Side-chain swaps in a minibinder against a deazaflavin-dependent oxidoreductase

The target was a nitroreductase family deazaflavin-dependent oxidoreductase from Actinomycetes: MTSEADWREMAARAIEDIRAAPVQPYREGVPARRVVRVDGRRTGRPRPFGINVTRVGGRLYLCSSIRRRDWVRNLLAAGRCTIERDGPDGTDTDYSAVLVEGTEAAEVLATYLPQAGFEDPELPFAVDASIAEIAPHTTTTAVFRLAPR

The starting design was a 93-residue minibinder: GRTFYLPLGGSNEAIKVEEIGKNRYRLQFPDGAVYVLDADGKSDEEIRKELKKIFQEAMKEARKKSSKKERANLFDPFDALDLINDILEFIRR

Co-folded model of the target and the binder:
């Protein structure tokens, strides 16, 4: 049994655990763990993953500290994703996804990071940084604004 | 013992958290690194501090192993505190 196959099975179990849990309602500024699907940029096939979705100012966002992550690259290429059980009666909802920068991205990160973020010397700002401190560094991170399709 | 699989945001990987004794937990990261948390007699704040140290060490070790790409980053620091809090909830359940 290879270690790669073991990790994929463990990740699949983790996704099933999210699917089995009650859906956490969105609350302003509070991360909610979801299963998100994005088409793979090379295969075109949907790739599910677990990630925090955060509502800020009535809008939903996904965040990444770097842009070279596979899900970020896939989302940039696809411009859309599906969030499981995010619609009425537990239906899946399709979203367009647009990369945002500057003040909007900084506002999201300043709300999100104190609750979920972790200090790391490779980050361009502290997890408790102000909007003004974050805004100039939003070209190396990713913040996607989601809108229902 | 109880087992908890914590998905890493945006990847097909997870951290395995396994109860290996009374108030003792094994954390296994996708690169194969293993850490033990002894939660016995500790407050939530103390456990959170130890988990932060484990996650810091796990990321440092992963970065040493690979000069290449996102696979050397086991988790996104943007959501790592949330992952740590999920582990704490599992421990206290």
């Amino acid at each position: 049994m290879t270690s790669e196959a073991d990790w994929r099975e463990m990740a699949a179990r983790a996704i099933e655990d999210i699917r089995a849990a009650p859906v956490q309602p969105y609350r302003e500024g509070v991360p909610a763990r979801r299963v998100v699907r994005v088409d793979g940029r090379r295969t075109g096939r949907p790739r599910p993953f677990g990630i925090n979705v955060t509502r800020v100012g009535g809008r939903l966002y996904l965040c990444s500290s770097i842009r070279r992550r596979d899900w970020v690259r896939n989302l940039l290429a696809a411009g859309r994703c599906t969030i499981e059980r995010d619609g009425p009666d537990g239906t899946d909802t399709d979203y367009s996804a647009v990369l945002v920068e500057g003040t909007e991205a900084a506002e999201v990160l300043a709300t999100y990071l104190p609750q979920a973020g972790f200090e790391d010397p490779e980050l361009p700002f502290a997890v408790d940084a102000s909007i003004a401190e974050i805004a100039p560094h939003t070209t190396t991170t990713a913040v996607f604004r989601l809108a229902p399709r | 013992g109880r087992t908890f699989y914590l998905p890493l945001g945006g990847s097909n990987e997870a951290i395995k958290v396994e109860e290996i004794g009374k108030n003792r937990y094994r954390l296994q990261f996708p690169d194969g690194a293993v850490y033990v948390l002894d939660a016995d007699g500790k407050s939530d704040e103390e456990i959170r501090k130890e988990l932060k140290k484990i996650f810091q060490e796990a990321m440092k070790e992963a970065r040493k192993k690979s000069s290449k790409k996102e696979r050397a980053n086991l988790f996104d620091p943007f959501d790592a505190l949330d992952l740590i809090n999920d582990i704490l909830e599992f421990i206290r359940r």

In the starting model, the binder's third helix lay against target residues A116 to F118 and placed binder F78 in a largely hydrophobic pocket. The binder's first helix also met target F118, while its strands and nearby loops rested on the target helix bearing W7, M10 and A14.

All structures and outcomes here were computed rather than measured, with each swap judged from a prediction of the complex. Every step modified the current lead, meaning the best design up to that point.

The first step was D82T, in the third helix, where the aspartate formed a salt bridge with target R33 and hydrogen bonds to target N52 and the A116 backbone. The swap was computed to be favorable and entered the current lead. Threonine kept those hydrogen bonds, replaced the salt bridge with another, and added contact with target P31. A small polar group apparently sufficed here, with the methyl group offering extra packing.

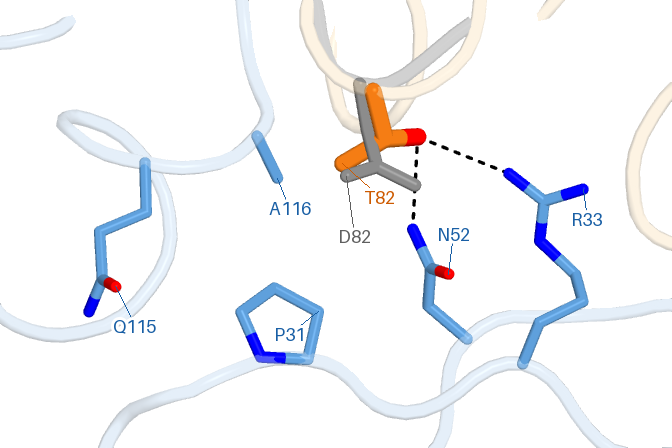
D82T beside target P31, R33, N52 and A116, with the old side chain in gray, the new in orange and target residues in blue. These views use one predicted model apiece and draw its polar contacts as dashes; the text counts only contacts that most of the models share.

Next came F78Y and L83F in the same helix. Binder F78 sat among target L109, L113, L123 and F125, while binder L83 grazed target R33. The pair was predicted to be deleterious and was dropped. Tyrosine kept the same pocket neighbors, and the new phenylalanine leaned on target R33. Burying a hydroxyl without a new hydrogen bond may have been costly, though this step alone could not separate the swaps.

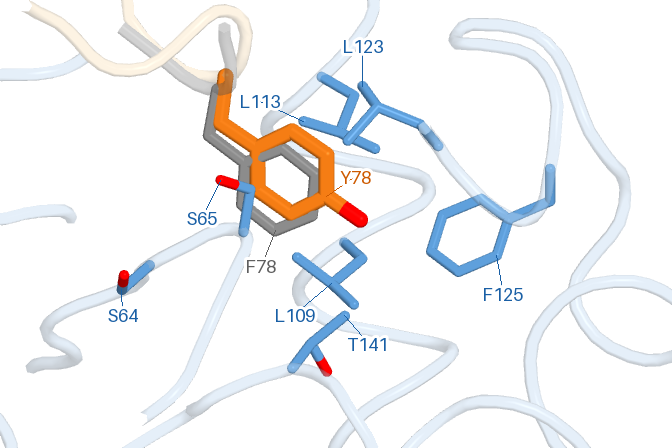
F78Y among target S64, S65, L109, L113, L123, F125 and T141.

Y5H, in the first strand, was paired with E70K, in the second helix. The tyrosine lay against target M10 and R13, and the glutamate had no lasting target contact. These swaps were predicted to be neutral, so the current lead stood. Histidine kept both neighbors and added target A14, suggesting that another ring could cover this surface. The lysine found no partner.

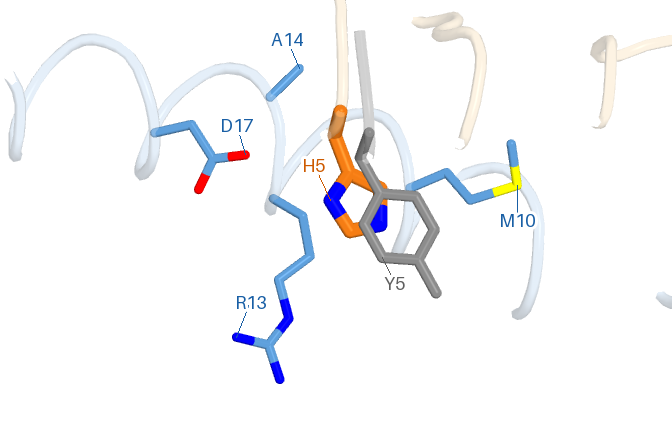
Y5H with target M10, R13, A14 and D17.

The fourth step combined Q28S and F75L. The third-strand glutamine hydrogen-bonded to target T2 and rested on W7, while the loop phenylalanine touched target F118. The changes were predicted to be tolerated, without a gain, and were not kept. Serine lost the glutamine's contacts, and leucine only brushed target R69. Binder K52 and M59 now met target F118, perhaps compensating.

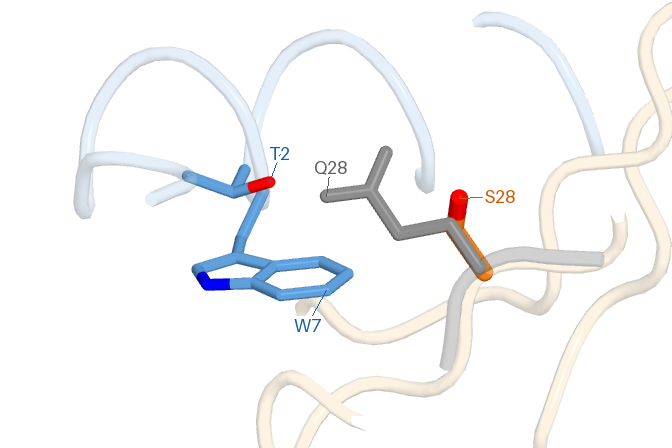
Q28S with target T2 and W7.

E13R and D79L followed. Binder E13, in a loop, scarcely reached target A11, and binder D79, in the third helix, hydrogen-bonded to target N52 and Y112. This variant was expected to be a stronger binder and became the current lead. Arginine formed a salt bridge with target E4 and lay against W7. Leucine traded the hydrogen bonds for light contact with target I51, N52, Y112 and A116. The gain could have come from the new charge pair, from no longer burying a carboxylate, or both.

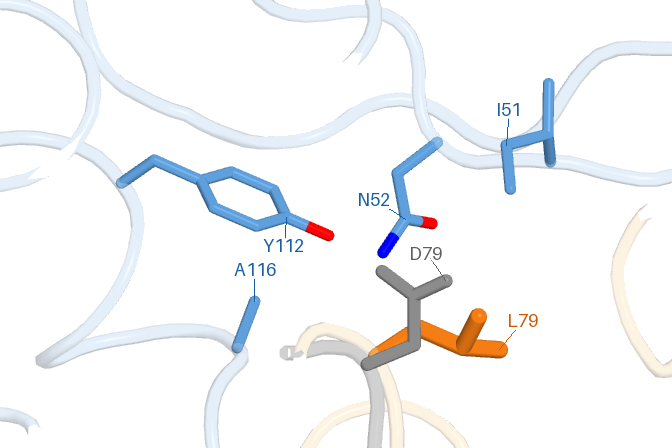
D79L near target I51, N52, Y112 and A116.

F78M was tried alone, replacing the ring that filled the pocket between target C63, L109, L113, L123 and F125. It was predicted to be harmless but no improvement, and phenylalanine stayed. Methionine reached all the same residues except target C63 and retained the backbone hydrogen bond to target Y112. The pocket seemed to need nonpolar bulk more than aromaticity.

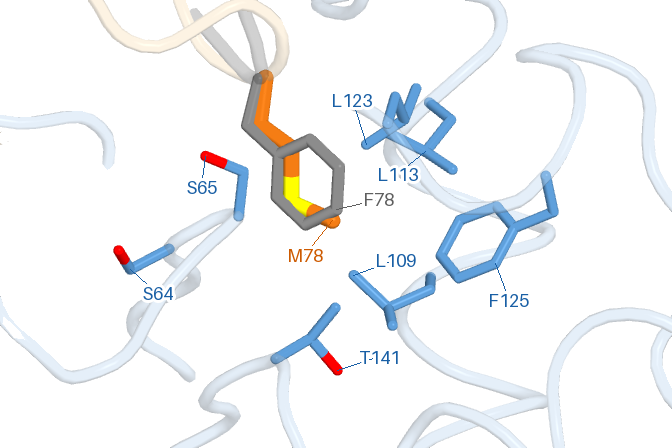
F78M among target L109, L113, L123 and F125.

The seventh step placed P77R and L79Y at the start of the third helix. The proline touched target S65, D120 and L123 and bonded backbone to backbone with F118, while the leucine sat loosely by target I51 and N52. The combination was computed to be unfavorable and was discarded. Arginine gained a salt bridge with target D120 but lost L123, and tyrosine settled against target I51 and N52. Proline suits the first turn of a helix, so losing its rigidity may have outweighed the added contacts.

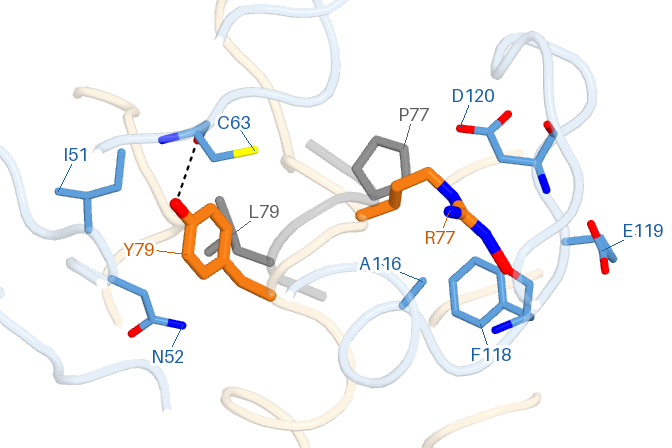
P77R and L79Y with target I51, N52, F118 and D120.

R63Y and K68E each removed a positive charge. Binder R63, in the first helix, paired with target D120 and lay along P121 and E122. Binder K68, in the second, skimmed target R68 and E122. Together the swaps were predicted to be severely damaging, and neither was kept. Tyrosine retained only target E122, glutamate made no salt bridge with target R68, and binder P77 lost its backbone bond to target F118. Taking positive charge away from an acidic target loop was a plausible cause.

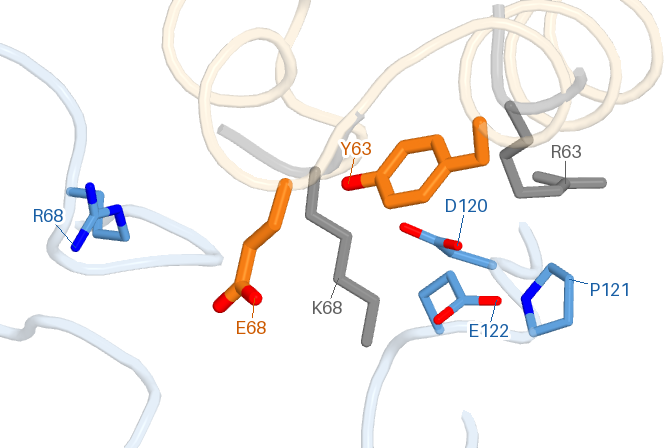
R63Y and K68E near target R68, D120, P121 and E122.

The next step, R13H with P77A, altered the arginine lying against target E4 and W7 and the proline beside target S65, D120 and L123. The result was expected to be a much weaker binder and was set aside. Histidine lost the salt bridge and hardly met target W7. Alanine stayed near target F118 and D120 but lost S65 and L123, and binder D76 came close to the like-charged target D120. Either site could have accounted for the decline.

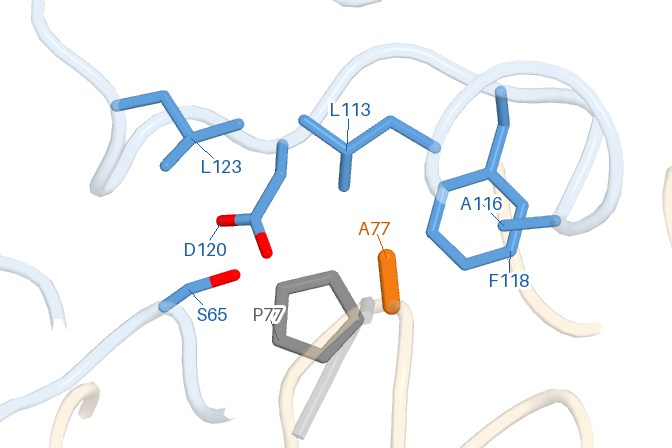
P77A with target S65, F118, D120 and L123.

R48K exchanged a first-helix arginine that had no persistent contact with the target. The swap was predicted to be neutral and left the current lead unchanged. Lysine likewise stayed clear, as suited a conservative change away from the interface, although binder L79 picked up contact with target N52.

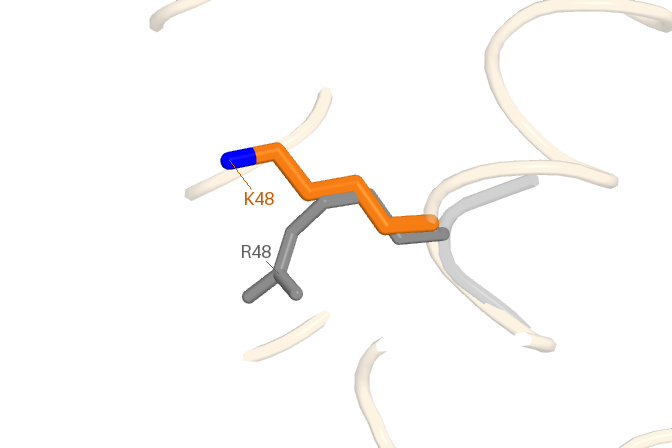
R48K, with no target residue near enough to draw.

P30L replaced a loop proline that lightly touched target W7. This was predicted to be harmful, and proline remained. Leucine made equally slight contact, so the local packing did not explain the result. Binder P7, M59 and R63 lost contact with target R33, F118 and P121 respectively, hinting that the proline helped hold the binder's shape.

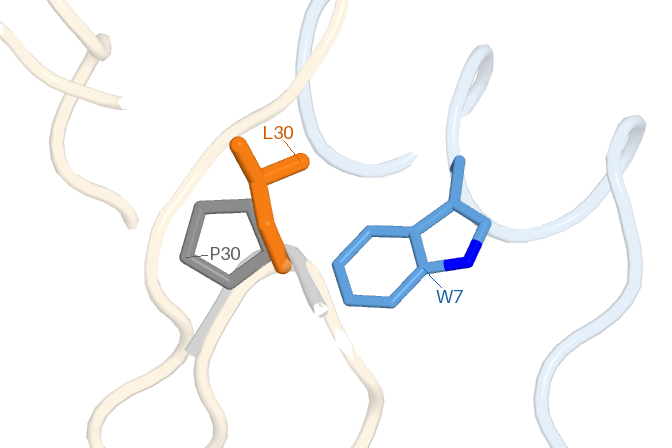
P30L beside target W7.

The twelfth step joined L6F and R63K. The first-strand leucine just reached target A14, and the arginine engaged target D120, P121 and E122. Computed to be unfavorable, the pair was not carried forward. Phenylalanine added no contact, and lysine kept the salt bridge but lost target P121. Arginine's broader end group may have mattered beyond its charge, or the larger ring may have disturbed the strand.

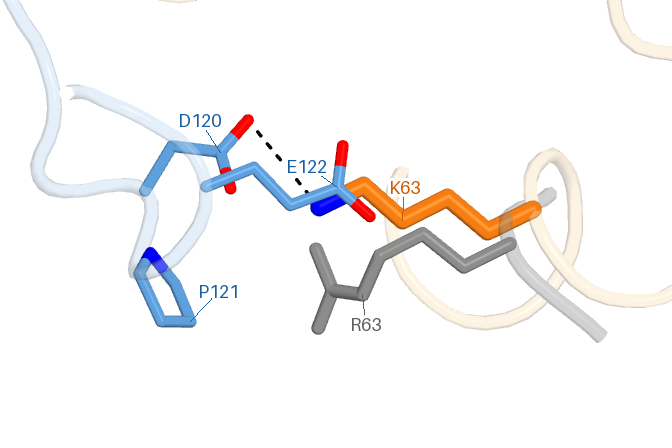
R63K with target D120, P121 and E122.

Y5V and F78N then replaced two aromatic residues. Binder Y5 covered target M10, R13 and A14, and binder F78 occupied the hydrophobic pocket. The swaps were predicted to be strongly deleterious and were rejected. Valine held only target M10. Asparagine hydrogen-bonded to target N52, C63 and Y112 but abandoned the pocket's leucines and F125. Those bonds probably could not repay the lost nonpolar burial, though the smaller strand residue may also have contributed.

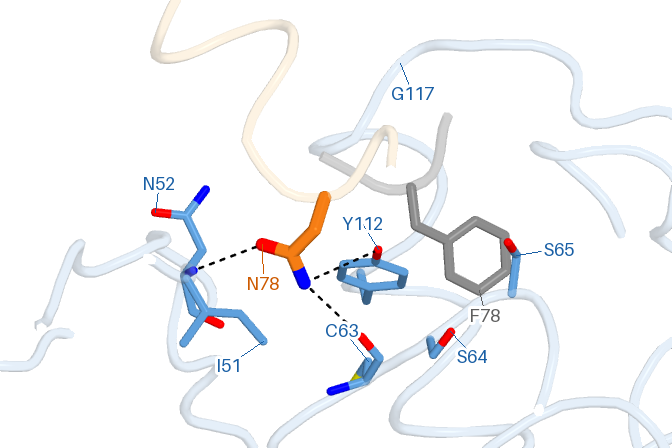
F78N near target I51, N52, C63 and Y112.

Q56A and K69E came next. The glutamine, in the first helix, rested on target F118, and the lysine, in the second, made glancing contact with target R68. The pair was predicted to be beneficial and joined the current lead. Alanine still touched target F118, glutamate formed a salt bridge with target R68, and binder N73 gained a hydrogen bond to target D70. Turning a like-charge approach into an attraction was the likeliest reason, although neither swap was tested alone.

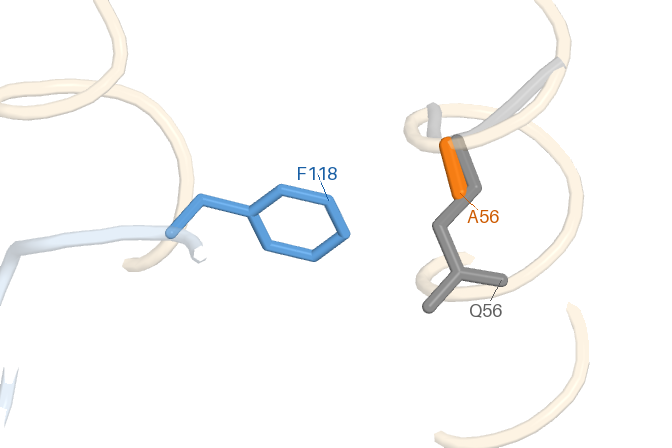
Q56A beside target F118.

L83F then returned on its own, again replacing a leucine at the edge of target R33. It was predicted to be tolerated, with no advantage, and was not adopted. The ring made fuller contact with that arginine to no evident effect. Although the current lead had since changed, this pointed toward F78Y as the liability in the second step.

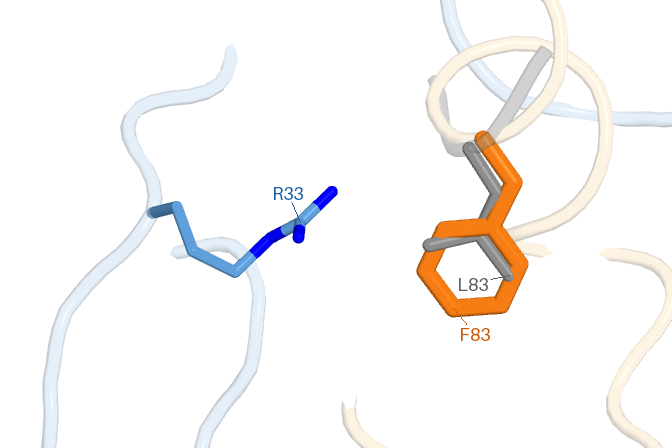
L83F beside target R33.

N12Y and R13Y changed neighboring loop residues. The asparagine touched target R8, while the arginine paired with target E4 and lay on W7. The double swap was computed to be highly unfavorable and went no further. Binder Y12 contacted target W7 and R8, but binder Y13 merely grazed target A11. Aromatic packing apparently could not replace the salt bridge, and adjacent bulky rings may also have strained the loop.

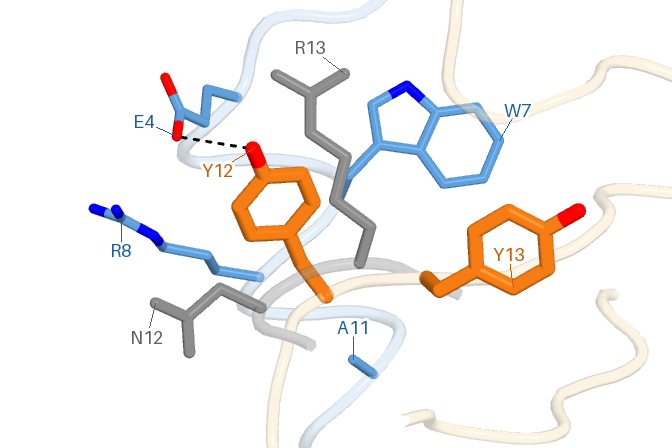
N12Y and R13Y with target E4, W7, R8 and A11.

R13K and Q28N shortened two side chains around target W7, the arginine also reaching target E4 and the glutamine target T2. This design was expected to be a weaker binder, so the current lead held. Lysine stayed on target W7 without the salt bridge, and asparagine lost steady contact. Because the earlier Q28S variant had shed the same glutamine contacts harmlessly, the lysine was the more probable cause.

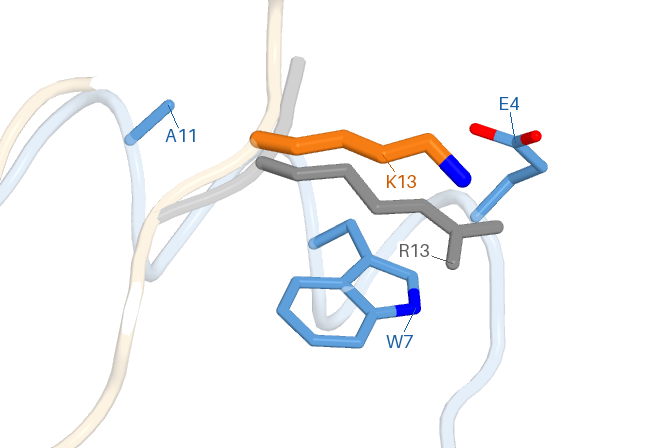
R13K near target E4, W7 and A11.

P7G and G10R altered the loop after the first strand. The proline nestled against target A14, I18, R33 and G50, and the glycine brushed target F49. The swaps were predicted to be very harmful and were not retained. The binder took up a different pose, in which the new glycine only skimmed target M10 and the arginine had no stable partner. Losing proline's packing and stiffness, or the backbone freedom of binder G10, may have unseated the loop.

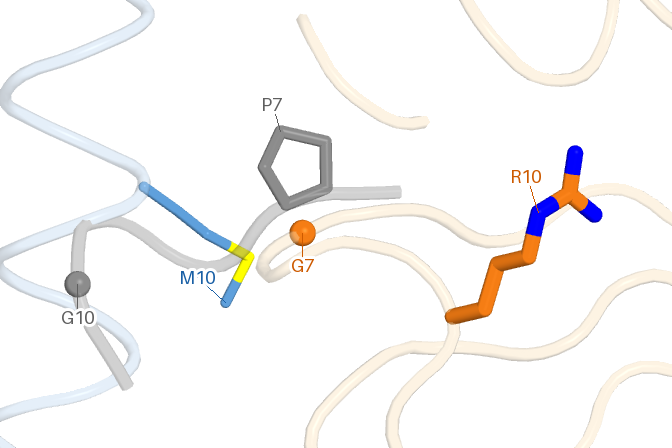
P7G and G10R near target M10, with the old binder laid onto the new pose.

The best design overall carried E13R, Q56A, K69E, D79L and D82T, and was expected to be a much stronger binder than the start. Its interface was predicted with confidence, and its sequence was: GRTFYLPLGGSNRAIKVEEIGKNRYRLQFPDGAVYVLDADGKSDEEIRKELKKIFAEAMKEARKKSSKEERANLFDPFLALTLINDILEFIRR

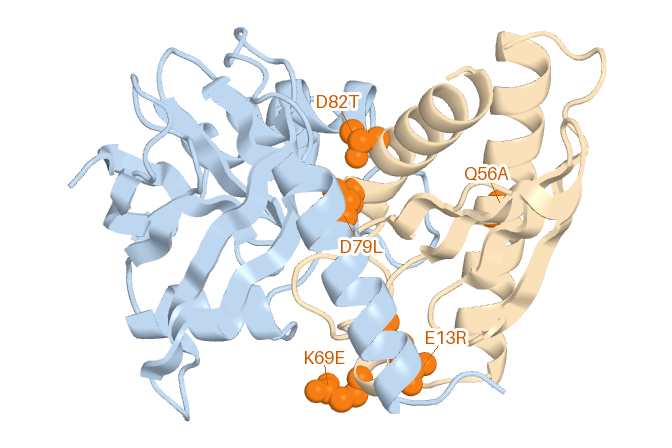
The final complex, with the target in pale blue, the binder in pale orange and side chains differing from the start as orange spheres.

Taken together, the predictions favored an interface anchored by the binder's third helix. Position 78 called for a large nonpolar side chain, phenylalanine or methionine, in the pocket lined by target L109, L113, L123 and F125. Proline at binder position 77 and threonine at 82 suited the surrounding surface, and leucine at 79 was part of a favorable pair. Target F118 was enclosed by binder residues including F55, M59, A80 and I84, with alanine enough at position 56. Farther along the site, the favored designs kept a ring at binder position 5 and proline at 7.

Around that core, the predictions favored complementary charges: arginine at binder position 13 for target E4, arginine at 63 for target D120, and glutamate at 69 for target R68, each inferred from paired swaps. Binder D76 and D86 also paired with target R69 and R33 but were never varied. The predictions argued against polar groups in the pocket, against replacing binder prolines 7, 30 or 77, and against treating lysine as a substitute for the arginines at 13 and 63. Extra bulk at the rim, as at binder position 83, added contact without any predicted gain in affinity.